The target is a DUF4440 domain-containing protein from Bacteroidota.

Target sequence: MTKTIFICLYFICILCSCNTTPDPAQIDKWKQEIVNAEHAFAKLVSEEGIHKGFTTFAADDAVLMRNNQFIAGKSAIDTLYNGTNATNLQWAPDFVDVSASGDLGYTYGSFTVTSVDSTGNTIENRGVFHTVWQRQADGTWKYVWD

Starting binder: MKKQPPLSPEEERALEEEFDSAYEQLDPKDRGIVIRVFRRIAESGHPPAELQFYAERAMALAAEEQ

The predicted pose of the binder on its target:
């Protein structure tokens, strides 16, 4: 009787410990959600322009770095891009990672800006982007750094 | 898997100058927003090297203000 009771308690403790381990499938799910958010962000910019895309996907406390200046907060980002309806920016992530708790995601990749020079030729300028995504209370993702 | 090399001293100086210049120009009442973002990034433990450097710089500046 006594040994049987200890065996049952031992199995219960083992099961509880296993339940605290991060699930690799959950990590992969979060990574896919972040990649999807990045693609949805790029799609909205391509369809409705920089202002609409960057304000829609901004977290309330999001920060941009532009021309060596911090643009701090969604309201400031909205003001920055007011009247900026350009759609000539394209990107996709080459890398994704996520924190163990799933609270933050990291992407980086290349972007392309397409323009026309003074002679009418199409030119493409490329750069690298880095984005930090934050999982919202409703399970959606918004950027906090771009 | 891509491995990112460590930042060179030149890259670190450039990042520090960019951060400090942007931080100095920012309205002081908005600096808390930047510090909170980078504190969260520092605590996550996986940022790319440039963001890790910015996060460390943000934490150093926050400590100096106390």
């Amino acid at each position: 009787m006594t040994k049987t009771i200890f065996i049952c308690l031992y199995f219960i403790c083992i099961l509880c410990s296993c339940n605290t381990t991060p699930d690799p499938a959950q990590i992969d799910k979060w990574k896919q959600e972040i990649v999807n958010a990045e693609h949805a962000f790029a799609k909205l910019v391509s369809e409705e322009g920089i202002h609409k895309g960057f304000t829609t996907f901004a977290a309330d406390d999001a920060v941009l770095m532009r021309n060596n200046q911090f643009i701090a907060g969604k309201s400031a980002i909205d003001t920055l891009y007011n009247g900026t309806n350009a759609t000539n920016l394209q990107w996709a992530p080459d890398f994704v990672d996520v924190s163990a708790s799933g609270d933050l995601g990291y992407t980086y990749g290349s972007f392309t800006v397409t323009s026309v020079d003074s002679t009418g030729n199409t030119i493409e300028n490329r750069g690298v982007f880095h984005t930090v995504w934050q999982r919202q209370a409703d399970g959606t993702w918004k950027y906090v750094w771009d | 898997m891509k491995k990112q090399p460590p930042l060179s001293p030149e890259e670190e100086r450039a990042l520090e100058e960019e951060f400090d210049s942007a931080y100095e120009q920012l309205d002081p009442k908005d600096r808390g927003i930047v510090i909170r973002v980078f504190r969260r990034i520092a605590e996550s433990g996986h940022p790319p090297a440039e963001l890790q450097f910015y996060a460390e710089r943000a934490m150093a500046l926050a400590a100096e203000e106390q």

All structures and binding outcomes here are computed predictions; none is measured in an experiment.

## Round 1

Problem: Is there any predicted binding benefit from the binder substitutions A22->G and P48->A?

Solution: None; they are a predicted liability. In helix 1, A22 packs against target M65, Q69 and F70, whereas glycine only grazes that patch. Loop residue 48 gives up target Y106. Both substitutions remove nonpolar surface and loosen the backbone, so either could be responsible. The starting design remains the parent.

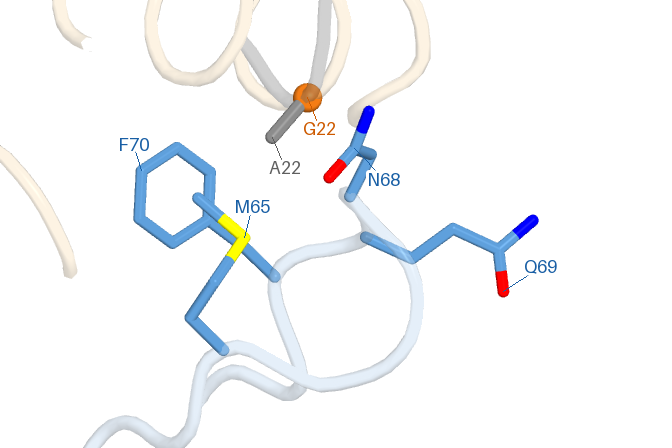
A22->G beside target M65, N68, Q69 and F70, with the old side chain gray, the new one orange and target residues blue. Only one of the repeated predictions is pictured each time, with dashes for its possible hydrogen bonds; the text follows the consensus of the predictions, so the two can differ.

## Round 2

Problem: Do I33->K and E50->T cost us anything in predicted binding?

Solution: No, they gain predicted binding. In helix 2, residue 33 keeps target A72 but leaves D61. In helix 3, T50 settles against target H130, which glutamate only brushes. Binder K2 and Q4 also gain backbone hydrogen bonds to target Y108, though a salt bridge from binder R40 to target D103 is lost. Lysine may suit the acidic surroundings near D61, but neither substitution can be credited alone. This variant becomes the parent.

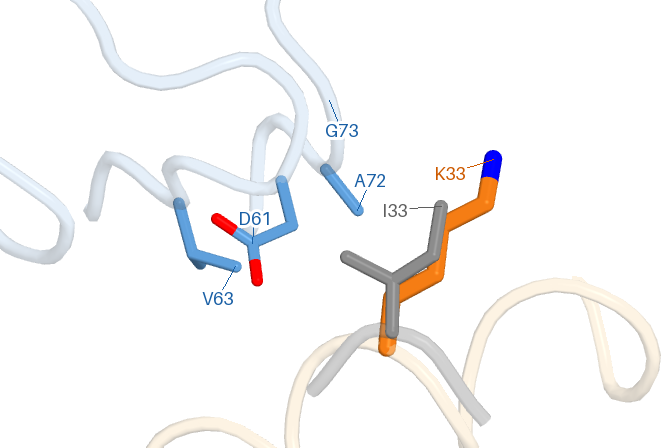
I33->K near target D61, V63 and A72.

## Round 3

Problem: Is predicted binding diminished in the A22->L, Y23->F variant?

Solution: Yes, it is predicted to be diminished. In helix 1, leucine adds target M65 to alanine's contacts, and phenylalanine rests on target F70 as tyrosine does. However, binder Q25 loses its hydrogen bond to the target's N68 backbone, perhaps because the helix shifts. The parent stays.

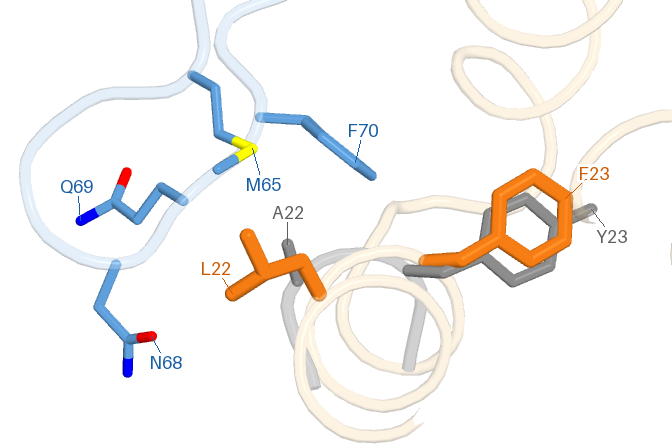
A22->L and Y23->F beside target M65, N68, Q69 and F70.

## Round 4

Problem: Can M1->Q and K3->P be regarded as beneficial for predicted engagement of the target?

Solution: Yes, they are beneficial in the model. Both lie in the binder's N-terminal tail. Glutamine keeps methionine's packing on target F95 and V96, and its amide adds a hydrogen bond to the V96 backbone. Proline, like lysine, only skims target F95 and Y108, but may stiffen the tail. Both are carried into the new parent.

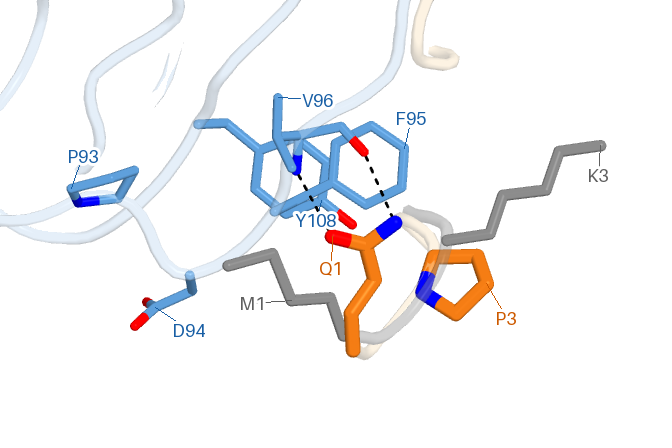
M1->Q and K3->P near target F95, V96 and Y108.

## Round 5

Problem: What's the predicted verdict on A22->Q with H46->K?

Solution: Unfavourable, with weaker predicted binding. Q22 reaches target M65 and hydrogen-bonds to the Q69 backbone, while loop residue 46 loses a faint touch on target Y106. Binder Y23 and L51 come away from target F70 and Y106, respectively, and that lost packing may outweigh the new bond. We keep the parent.

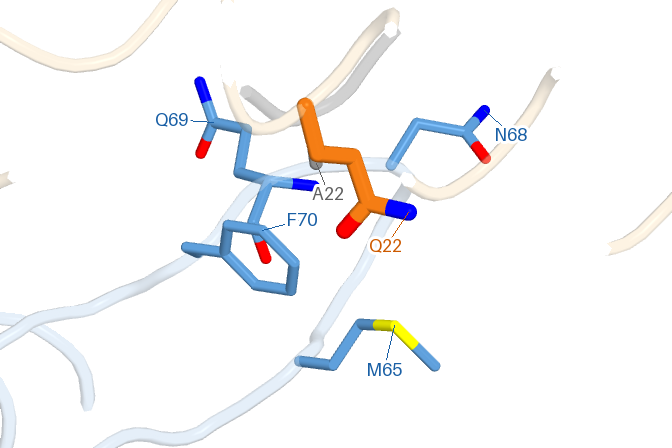
A22->Q among target M65, N68, Q69 and F70.

## Round 6

Problem: May I ask whether Q4->E and Y23->W reduce the binder's predicted hold?

Solution: No, the predicted hold is about the same. In the tail, residue 4 trades its backbone hydrogen bond to target Y108 for a side-chain bond to H130. Tryptophan keeps an aromatic ring against target F70. These look like even exchanges, and neither is adopted.

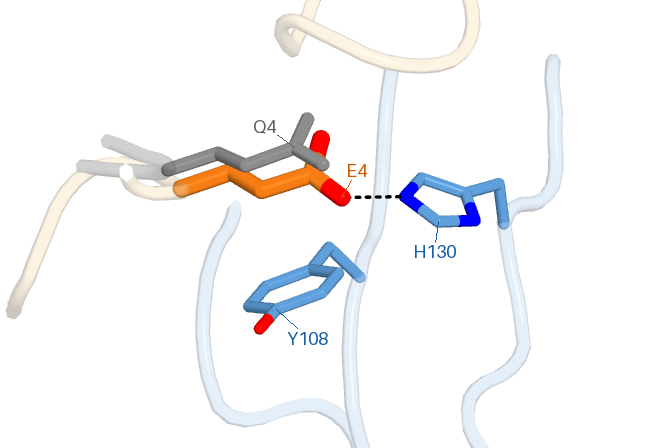
Q4->E beside target Y108 and H130.

## Round 7

Problem: Any predicted binding benefit from K33->A and H46->L?

Solution: None; they are a severe predicted liability. In the parent, K33 lies against target A72, and H46 lightly touches target D97 and Y106. The variant cannot be placed reliably on the target, so contacts offer no explanation. Losing a positive charge near acidic residues is one possibility. The parent stands.

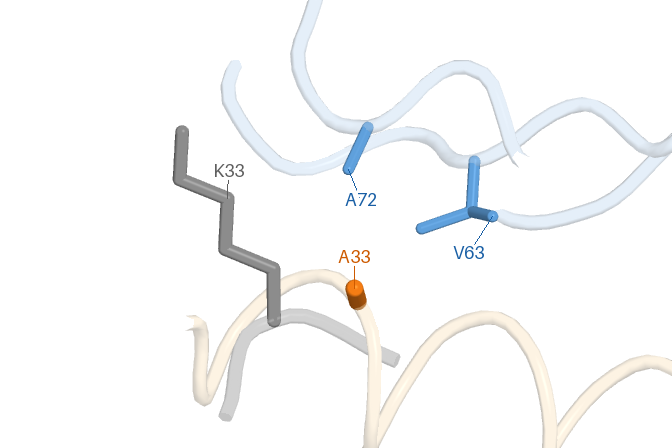
K33->A near target V63 and A72, with the variant laid onto the parent's pose.

## Round 8

Problem: Do Q1->T and Q4->M cost us anything in modelled binding?

Solution: Yes, some modelled binding is lost. Threonine gives up the hydrogen bond to target V96 and hardly reaches F95, probably because its polar group sits too close to its own backbone. M4 retains target Y108 and adds H130, while helix 1 loses contacts with target M65 and N68. Both substitutions are dropped.

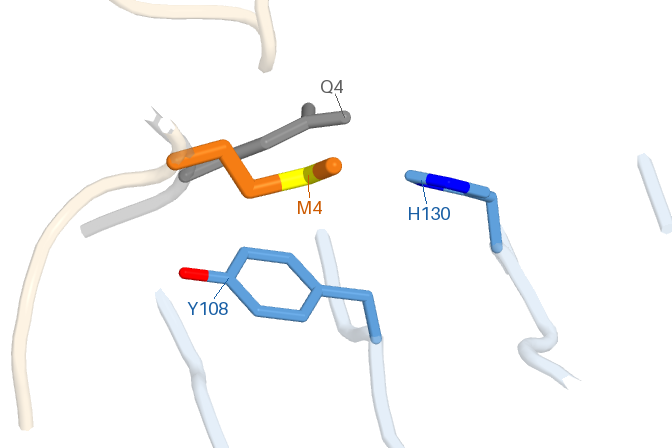
Q4->M beside target Y108 and H130.

## Round 9

Problem: Is computed binding diminished in the P3->K, Q4->R variant?

Solution: Yes, computed binding is greatly diminished. Residue 3 loses its light touch on target F95. Arginine swaps the backbone bond to target Y108 for a bond to H130, but glutamate does that harmlessly in round 6. A more flexible, more positive tail may be the trouble. The parent is retained.

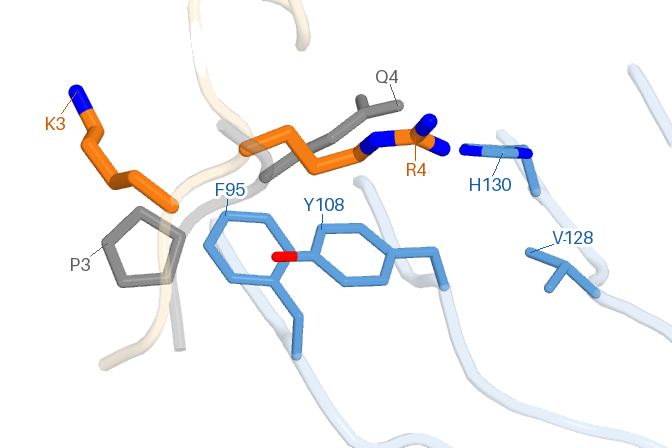
P3->K and Q4->R near target F95, Y108 and H130.

## Round 10

Problem: Can Q1->N and Y54->Q be regarded as beneficial for predicted engagement?

Solution: No, the model finds them inconsequential. Asparagine packs less widely but preserves the amide's bond to the target's V96 backbone. In helix 3, Q54 loses tyrosine's packing on target M65 and only grazes W145, suggesting that this ring is dispensable. The parent stays.

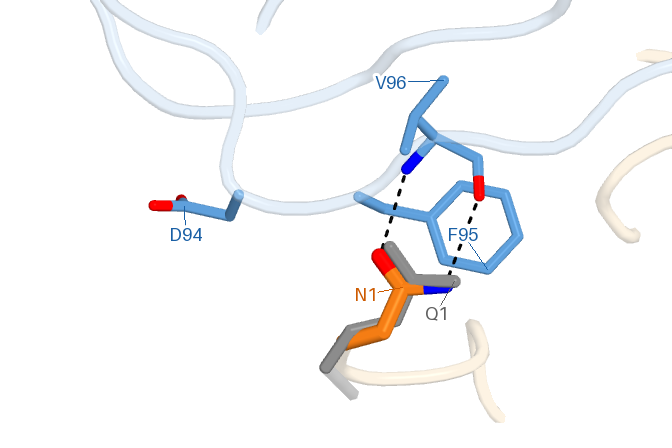
Q1->N beside target D94, F95 and V96.

## Round 11

Problem: What's the model's verdict on P47->M with P48->L?

Solution: Unfavourable: predicted binding weakens. In the loop between helices 2 and 3, M47 adds target V132, and L48 exchanges target F95 for H130. Meanwhile, binder K2 and Q4 lose their backbone bonds to target Y108. The rigid prolines may shape the loop so that the tail can lie alongside it. They stay in the parent.

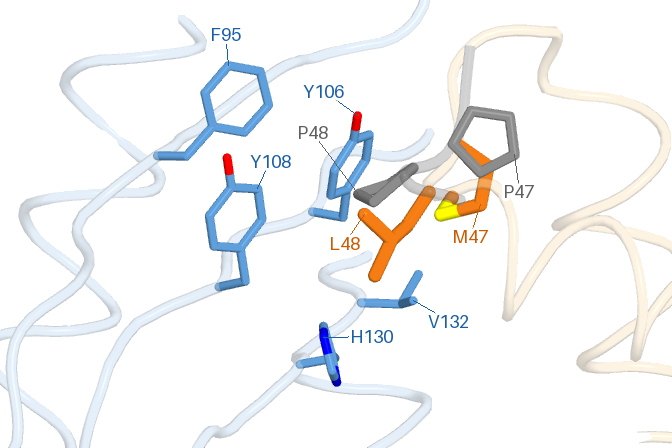
P47->M and P48->L near target F95, Y106, Y108, H130 and V132.

## Round 12

Problem: If you don't mind my asking, do K2->I and A22->Y reduce the predicted hold?

Solution: No, the predicted hold is essentially unaffected. I2 keeps the bond to target Y108, which uses the backbone and needs no lysine. Y22 spreads onto target M65 and R66 and hydrogen-bonds to N68, but binder Y23 and Q25 lose their links to target F70 and N68. Gains and losses appear to cancel, and the parent is unchanged.

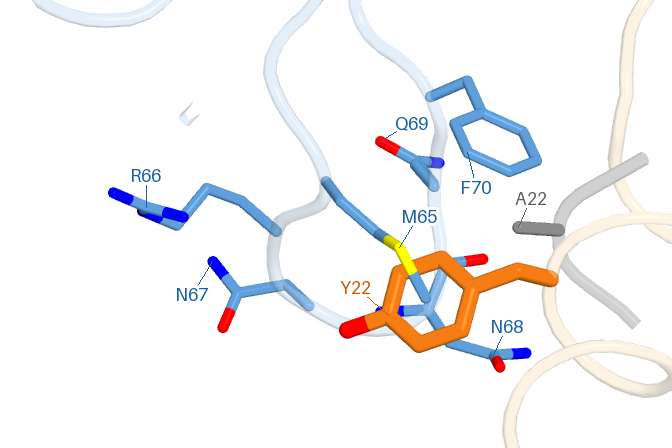
A22->Y beside target M65, R66, N68, Q69 and F70.

## Round 13

Problem: Is there a predicted binding benefit from P3->F and F19->W?

Solution: No, the pair is a predicted liability. F3 gains packing on target F95 and a backbone bond to Y108, and W19 in helix 1 still meets target F70. The only loss is binder R40's packing on target Q134, so the contacts explain little. We keep the parent.

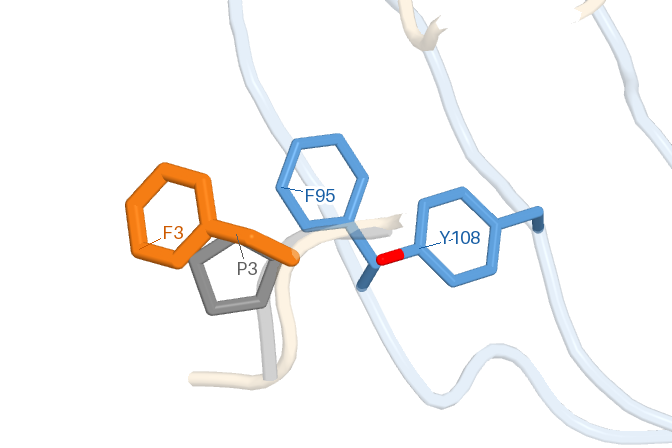
P3->F beside target F95 and Y108.

## Round 14

Problem: Do Y23->N and K33->E cost us any predicted binding?

Solution: Yes, a great deal of predicted binding is lost. Asparagine scarcely reaches target F70, where tyrosine packs its ring. E33 bonds to the target's G73 backbone but puts a negative charge against D61, which loses its salt bridge with binder R40. Both lost packing and charge repulsion are plausible causes. The parent stands.

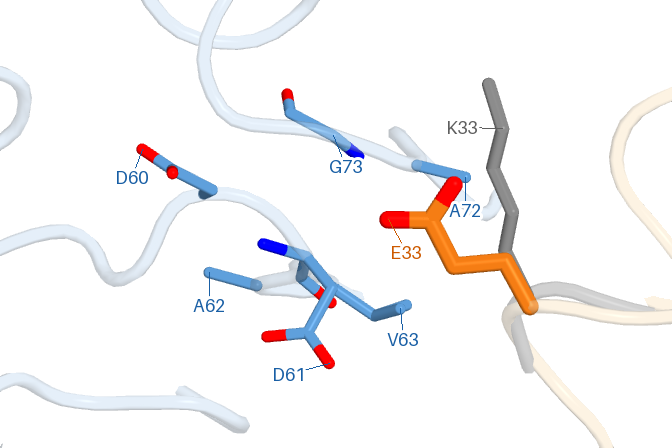
K33->E near target D60, D61, A72 and G73.

## Round 15

Problem: Is modelled binding diminished in the E18->A, A22->R variant?

Solution: Yes, modelled binding falls sharply. In helix 1, alanine at 18 loses glutamate's contact with target M65. R22 reaches M65 and hydrogen-bonds to target N68. Together they make this face more positive, which may be unwelcome near target R66. Neither is kept.

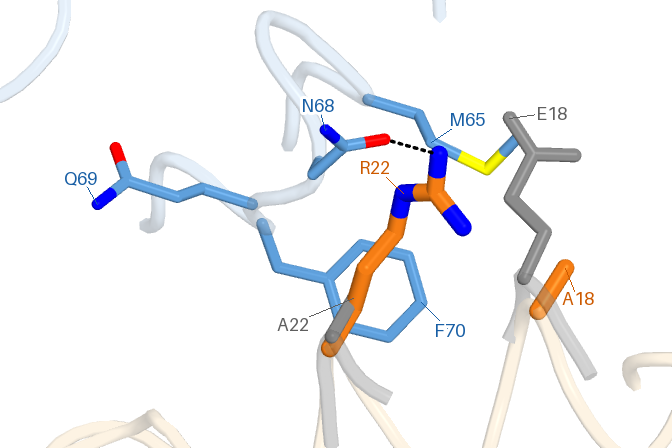
E18->A and A22->R beside target M65, N68, Q69 and F70.

## Round 16

Problem: Can E18->K and P48->K be regarded as beneficial for computed engagement?

Solution: No, they are computed to be strongly detrimental. K18 keeps target M65 and adds N68, but reverses the charge. K48 abandons the target's aromatic F95, Y106 and Y108 for H130. The tail also loses its hydrogen bonds to target V96 and Y108, again suggesting that it depends on this loop. The parent stays.

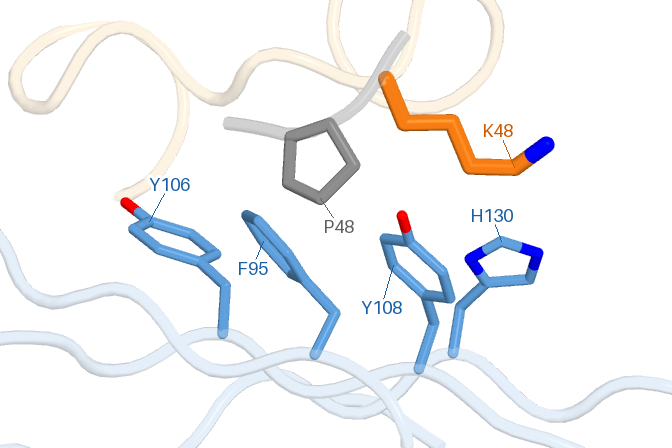
P48->K near target F95, Y106, Y108 and H130.

## What the predictions favour

The best design is the round 4 variant, carrying M1->Q, K3->P, I33->K and E50->T. It is predicted to bind far better than the start, with a confidently modelled interface.

Final binder: QKPQPPLSPEEERALEEEFDSAYEQLDPKDRGKVIRVFRRIAESGHPPATLQFYAERAMALAAEEQ

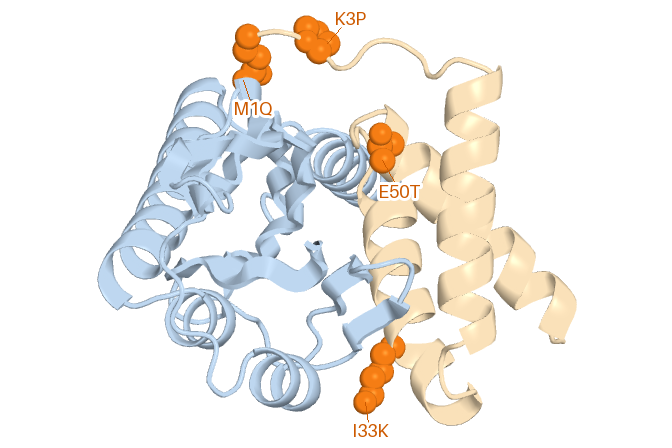
The final complex, with the target pale blue, the binder pale orange and side chains that differ from the start as orange spheres.

Because substitutions come in pairs, preferences at single positions are inferences. The predictions favour nonpolar coverage of the target's exposed strands. Binder F19, Y23, L26 and V34 gather around target F70, with an aromatic ring preferred at 23. Binder F38, I41 and L51 cover target V132 and W145, and T50 meets target H130. Alanine suffices at binder position 22, where larger residues add contacts without a predicted gain.

At the target's F95, Y106 and Y108 patch, the predictions favour binder prolines at 47 and 48 beside an anchored tail. That tail does best with an amide at 1 to bond to target V96, proline at 3, and backbone bonds from 2 and 4 to target Y108. Near target D61, they favour the binder's positive K33 and R40.

The changes to avoid in the binder are those that accompany the largest predicted losses: alanine or glutamate at 33, a small polar residue at 23, loss of glutamate at 18, and added positive charge at 3, 4, 22 or 48.